The target is prefoldin subunit 1 from Coccomyxa: MEDREKQTFVELKNKMVNQSMQLKSMQQQVAVLARQGRRSALTVEELKGFPEDAKTYRTIGKAYFLAPRNEIISGLEQSQQSMVSNINDLNAKRAAVENSLKGVESELRELLTSSPALAQQLAAQEA

The starting design is a 93-residue minibinder: SPADELKERIKKIIPELEKLKKKDLPEDTYKDRFGFFLDIVDVLIFLLSKDDGADLGEAMKLIQDLSQNYPSMSIEDLKKAIDEIIKVLRSLL

Computed backbone of the complex, before any changes:
């Protein structure tokens, strides 16, 4: 009985750690995508401010090649749409993991505050 | 309040850590008990950070570093680490 509660606690603690790391990683991924999306949006706004026939260049390796402004804008807008889609997917997954973590936190809080067997196991390990 | 319940548990765990610091146990047994105390402390600090909104990042990093390193630490160093854990726990009260 006491070994079962210790095992349950360790399993829940491991789940807490894993889900917390997963949330942190997802939050970092969202922040990166959001920053990239804002940069692309600003670049598109600046390019739209230039004349349509303005000479614009794209890089391929170390070289610069003339590319139509509208092709550059279209590529950036497509990349923006992909980033928005990825952010939405990540936020949905974050919400699911957050809900699971709240359940784990509730179980751990209950074990730590309400279980006399866990407290006795700490003392009994002296033997 | 939920935070008050966690602090009451912290008050009760500090004497048990003091007892462990003074124990003479085989190395494997000592490390197993130290690890279990770390697991409990880690969860307590995590839950308390959720309740109070306090930035406990340094405390959590200390516990996480110890969780990685304690299997390779000497018993003398583990006893010193217990002092650091107790200091952190008292600062949360």
């Amino acid at each position: 009985m006491e070994d079962r509660e210790k095992q349950t606690f360790v399993e829940l603690k491991n789940k807490m750690v894993n889900q917390s790391m997963q949330l942190k990683s997802m939050q970092q991924q969202v922040a990166v995508l959001a920053r990239q999306g804002r940069r692309s949006a600003l670049t598109v706004e600046e390019l739209k401010g230039f004349p349509e026939d303005a000479k614009t260049y794209r890089t391929i390796g170390k070289a610069y090649f003339l590319a139509p402004r509208n092709e550059i804008i279209s590529g950036l807008e497509q990349s923006q749409q992909s980033m928005v889609s990825n952010i939405n997917d990540l936020n949905a997954k974050r919400a699911a993991v957050e809900n699971s973590l709240k359940g784990v936190e509730s179980e751990l809080r209950e074990l730590l505050t309400s279980s006399p067997a866990l407290a006795q196991q700490l003392a009994a390990q002296e033997a | 309040s939920p935070a008050d319940e966690l602090k009451e548990r912290i008050k009760k765990i500090i004497p048990e850590l003091e007892k462990l610091k003074k124990k003479d146990l085989p190395e494997d047994t000592y490390k197993d008990r130290f690890g279990f105390f770390l697991d409990i402390v880690d969860v307590l600090i995590f839950l308390l950070s959720k309740d109070d909104g306090a930035d406990l990042g340094e405390a959590m990093k200390l516990i996480q570093d110890l969780s990685q390193n304690y299997p390779s630490m000497s018993i003398e160093d583990l006893k010193k680490a217990i002092d650091e854990i107790i200091k952190v726990l008292r600062s949360l009260l």

The site is helical and draws on both ends of the target chain. Target residues F9, M16, L108, L112, L118 and L122 form a hydrophobic surface, bordered by the charged K6, K13, E105, R109 and E126. The binder lays its second helix across this surface, with further contacts from its first helix and the loop between them. All structures and outcomes described here are computed, and none has been tested experimentally. Each variant alters the working design, the best binder up to that point, which is initially the starting design.

K23I+K50Y appears, in the predictions, to compromise binding severely. The binder's K23, in the loop, forms a salt bridge with target E126, while its K50, in helix 2, lies against target E105. The variant has no reliable pose, but removing positive charge beside both glutamates is a plausible cause.

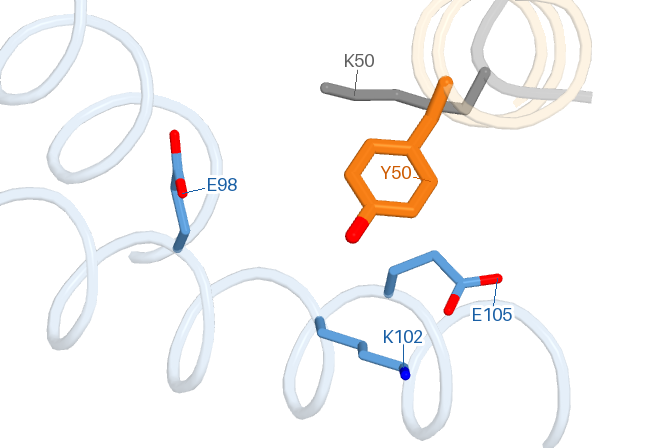
K50Y near target E98, K102 and E105, with the old side chain in gray, the new one in orange and target residues in blue. The close-ups each come from a single predicted structure, whose polar contacts are dashed; some don't hold up in repeat predictions, and the text doesn't count them.

The binder with L6I+R33Q is predicted to match the working design, which is retained. Position 6, in helix 1, only grazes the target with either side chain. In helix 2, R33 rests against target Q125 and E126, whereas glutamine merely brushes Q125, so the arginine seems dispensable here.

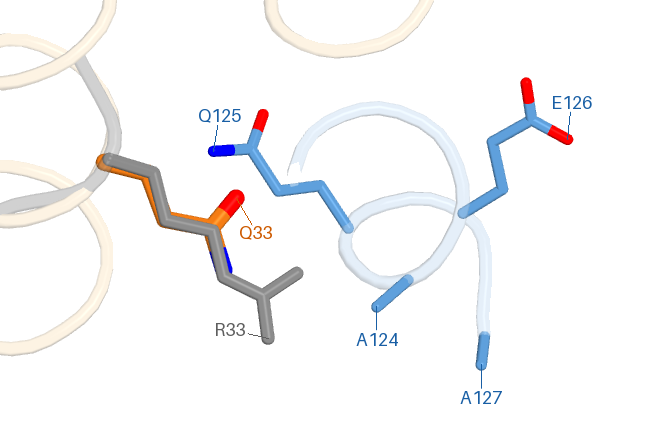
R33Q beside target Q125 and E126.

With R33F+F37M+L47V applied to helix 2, predicted binding is reduced. The new F33 reaches target L122 but leaves E126, and M37 preserves the phenylalanine's contact with L122, although binder F36 loses it. Where L47 spans target E105, L108 and R109, the shorter valine reaches only R109. Thinner packing may explain the decline.

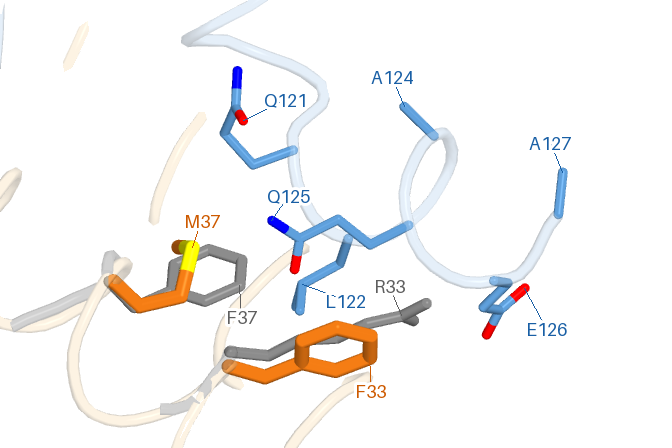
R33F+F37M near target L122, Q125 and E126.

According to the model, R33W+D39M+L44M probably impairs recognition of the target greatly. These helix 2 changes put a bulky ring where arginine meets target Q125 and E126, remove the acid paired with target K13, and replace the leucine against target L112. No dependable pose emerges to show which matters most.

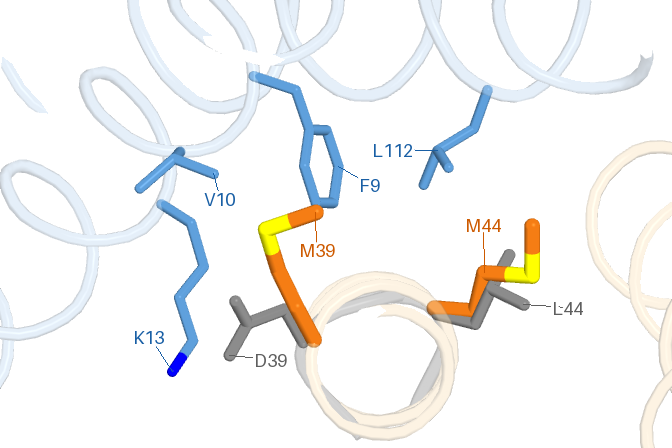
D39M+L44M, laid onto the earlier design's pose, near target F9, K13 and L112.

Assessed in silico, R33L+L47M looks like a major downgrade. Leucine offers no polar group to target Q125 and E126, and flexible methionine may fit less snugly than L47 against target L108 and R109. Both ideas remain conjecture, since the complex cannot be placed with confidence.

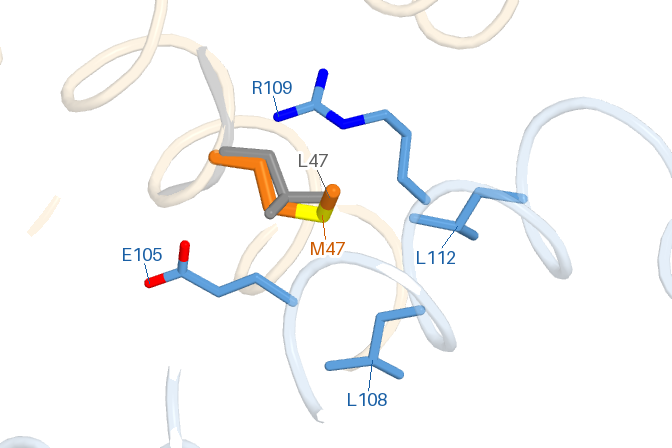
L47M, laid onto the earlier design's pose, near target E105, L108 and R109.

In the calculations, R33D+I40V appears to be neutral, and neither change is kept. Aspartate at 33 only skims target Q125, and even this charge reversal is tolerated. In the middle of helix 2, valine maintains the isoleucine's contact with target F9 despite being a carbon smaller.

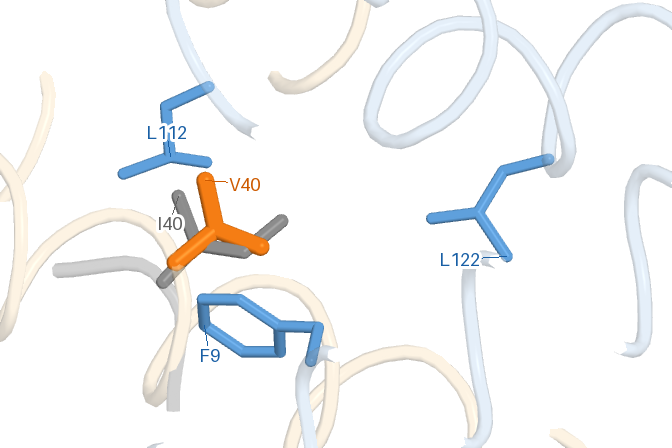
I40V near target F9, L112 and L122.

The binder with D39N+I40L+L47I is expected to underperform the working design. Asparagine reaches target F9 but trades the salt bridge to target K13 for a hydrogen bond, while L40 still meets F9. I47 loses target E105, and binder D51 now sits close to that like-charged residue. Poorer electrostatics may therefore outweigh the retained packing.

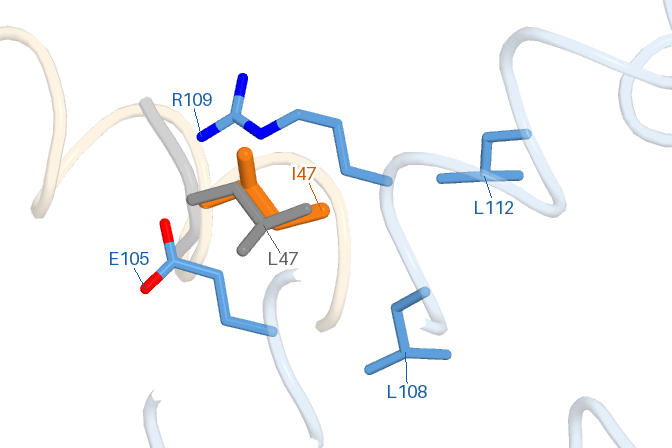
L47I near target E105, L108 and R109.

With I40V+F46H applied, predicted binding is enhanced, and this variant becomes the working design. V40 touches target L122 as well as F9. Further along helix 2, histidine keeps the phenylalanine's contacts with target M16 and E105 and adds a hydrogen bond to E105. A polar ring plausibly suits this boundary between hydrophobic and charged surface, though neither change is tested alone. Binder K23 also shifts from packing against target E126 to bonding with the backbone of Q125.

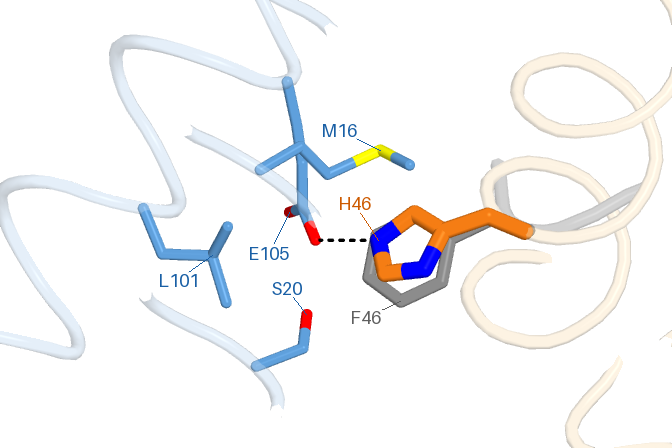
F46H beside target M16 and E105.

By the model's account, E16D+S91A probably leaves recognition intact, and the working design stands. In helix 1, D16 touches target L122 in addition to the A123 that glutamate meets, while binder K23 loses its backbone hydrogen bond. Position 91, in helix 4, has no consistent contact with the target as either residue.

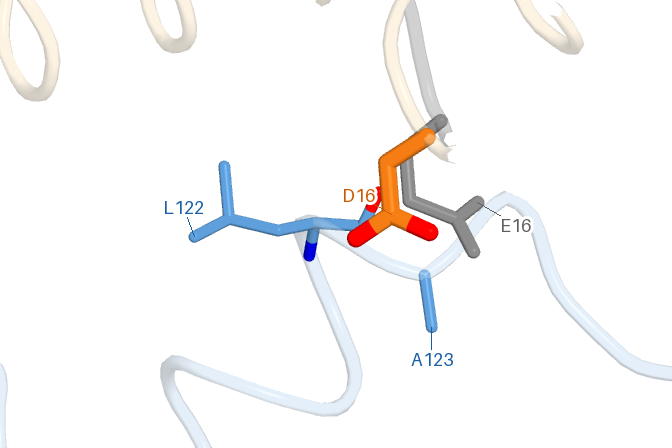
E16D beside target L122 and A123.

Evaluated computationally, K23Y+L47H looks like a steep downgrade. Tyrosine lies against target L122 and E126 but gives up the lysine's bond to the Q125 backbone. H47 stays against target E105 and R109 and bonds to the E105 backbone. However, binder F36 and V40 both lose target L122, and binder R33 approaches the like-charged target K6, suggesting that the new contacts come at the expense of the central fit.

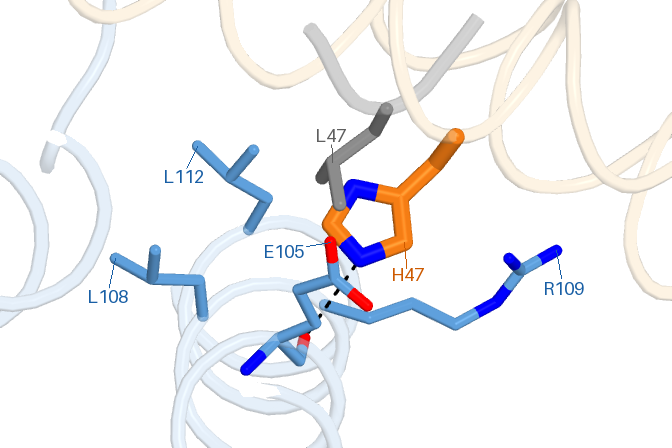
L47H near target E105 and R109.

R33N+D39H appears to weaken binding in the predictions. Asparagine at 33 loses the arginine's hold on target Q125. H39 packs against target F9, V10 and K13, but without the aspartate's salt bridge to K13. Because other small polar residues are tolerated at 33, the missing charge pair is the likelier cause.

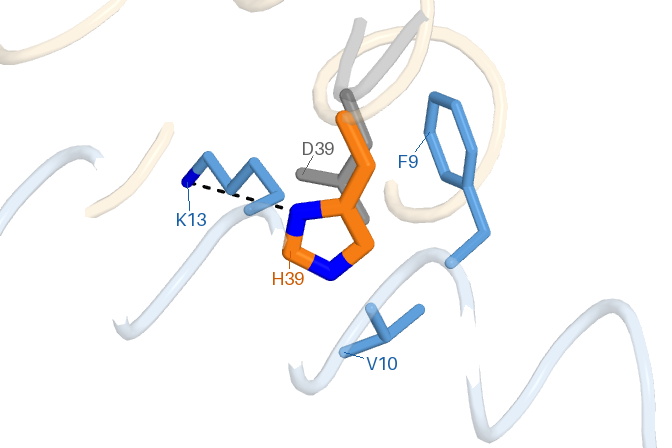
D39H beside target F9, V10 and K13.

The binder with P2F+F37A+D51Y is predicted to fall far short of the working design. In that design, P2 at the start of helix 1 grazes target R109, F37 covers target L122, and D51 at the far end of helix 2 pairs with R109. The variant lacks a trustworthy pose; losing both the packing and the salt bridge could account for this.

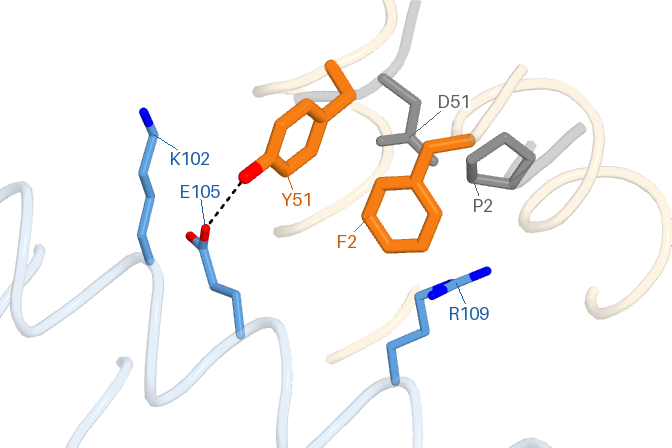
D51Y+P2F near target E105 and R109.

With L6A+D42S applied, binding is expected to be maintained, and the changes are set aside. Alanine withdraws from an already marginal contact. In helix 2, serine gives up the salt bridge from D42 to target K13, perhaps affordably because binder D39 also serves that lysine. Binder R9 gains a hydrogen bond to target T113, which may compensate as well.

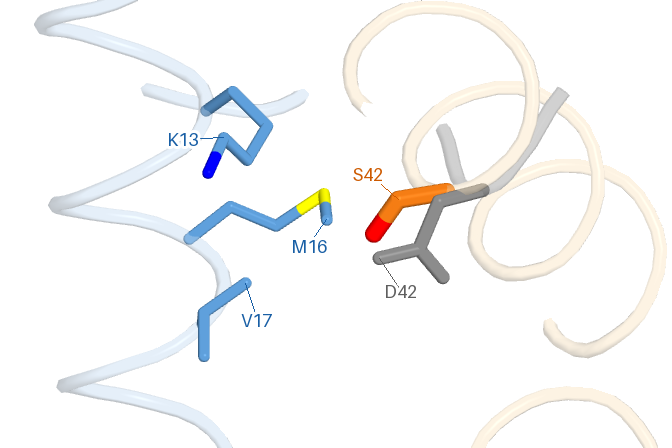
D42S near target K13, M16 and V17.

In the model, F36Y+L47V probably impairs recognition severely. F36, in helix 2, nestles among target K6, L118 and L122, where an added hydroxyl might be costly to bury, and valine again shortens the side chain facing target E105 and R109. Without a credible pose, the two effects cannot be separated.

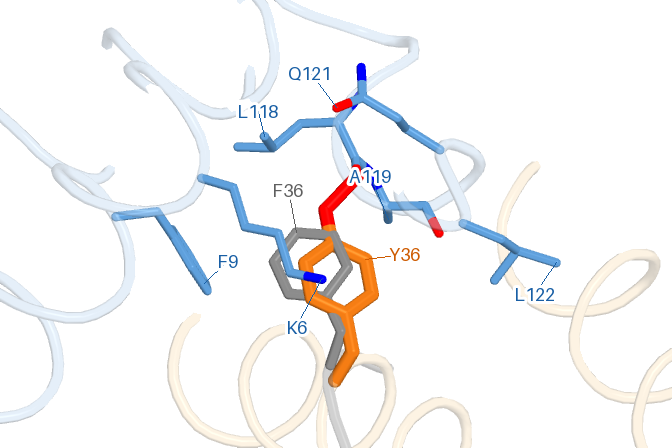
F36Y among target K6, F9, L118 and L122.

Examined in silico, E16D+F37K+D42Q looks like an upgrade, and it becomes the working design. Where F37 lies on target L122, lysine instead forms a hydrogen bond to target Q125 and a salt bridge with E126. Binder K19, L20 and K23 also close around E126. D16 touches the target only lightly, as does Q42, which forgoes the salt bridge to target K13. Since E16D and the loss of D42 each occur in earlier neutral variants, K37 is the most likely contributor, although it is not isolated.

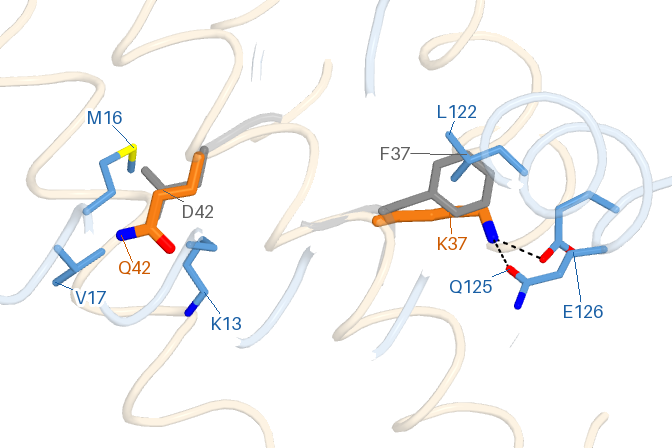
F37K+D42Q, with target K13, L122, Q125 and E126.

E5T+R9W, both in helix 1, appears neutral in the calculations and is not adopted. Threonine loosens the glutamate's contact with target T113. Tryptophan keeps the arginine's hydrogen bond to the backbone of target L112 and spreads over L112, L118, A119 and L122. Yet binder V40 loses L122, and V43 and L44 lose L112, so the ring seems to displace existing packing more than add to it.

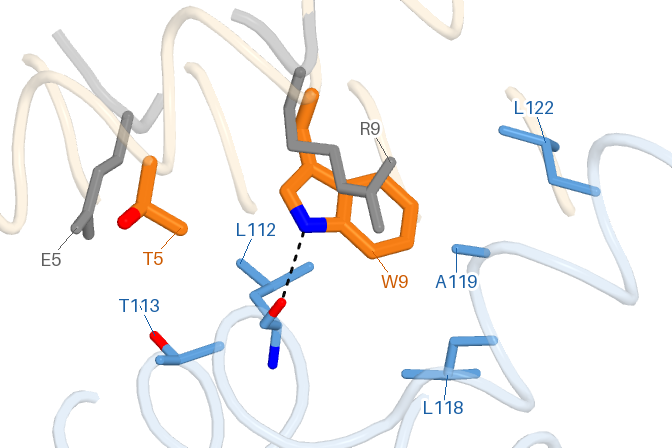
R9W+E5T near target L112, T113, L118 and L122.

The binder with L6N+L20V+L47Q is predicted to underperform the working design. Position 6 remains marginal, but valine at 20, in helix 1, no longer reaches target E126, and binder K23 loses its links to both Q125 and E126. Q47 bonds to the backbone of target E105 but lacks the leucine's packing against E105 and R109. The interface thus seems to loosen at both ends.

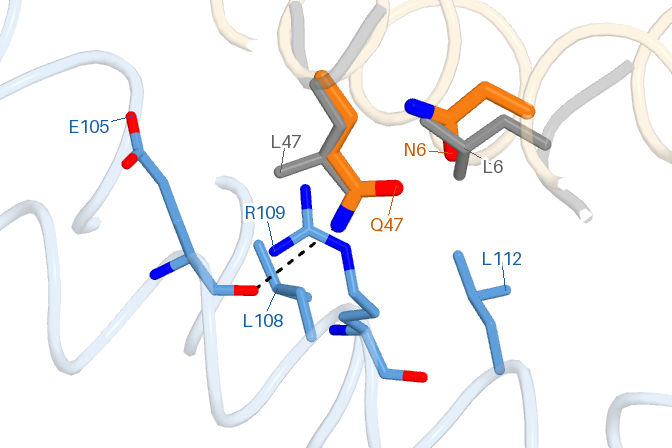
L47Q+L6N near target E105 and R109.

The best design overall carries E16D+F37K+I40V+D42Q+F46H. Its interface is modelled with confidence, and it is predicted to bind far better than the starting design: SPADELKERIKKIIPDLEKLKKKDLPEDTYKDRFGFKLDVVQVLIHLLSKDDGADLGEAMKLIQDLSQNYPSMSIEDLKKAIDEIIKVLRSLL

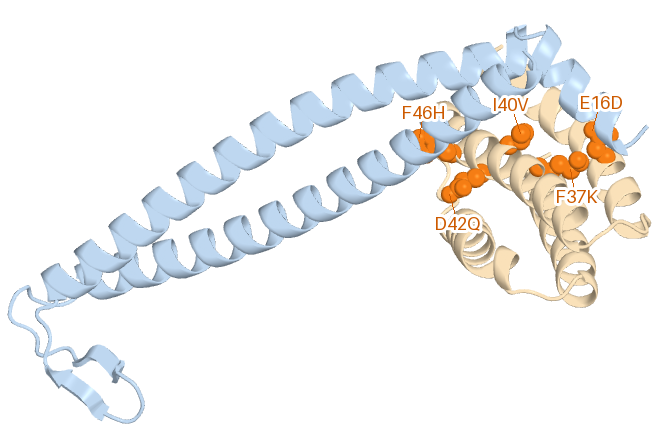
The final complex, with the target in pale blue, the binder in pale orange and side chains that differ from the start as orange spheres.

Against this target, the predictions favor a hydrophobic center on helix 2 with charge-matched edges. Binder F36, V40, V43 and L44 supply nonpolar side chains for target F9, M16, L108, L112, L118 and L122. Leucine is preferred at 47, where every replacement tried occurs in a poorer variant, though always alongside other changes. Around this center, the favored binder has acids at 32, 39 and 51, facing target K6, K13 and R109 respectively. It places lysines at 23 and 37, supported by L20, against target E126, and offers H46 and K50 to target E105.

Binder positions 6, 16, 42 and 91 seem more forgiving, and 33 can accept some polar residues. The predictions argue against neutralizing K23 or D39 and, more tentatively, against hydrophobic residues at 33, tyrosine at 36 or the removal of K50 or D51. They also give no reason to add bulk that merely displaces the central packing.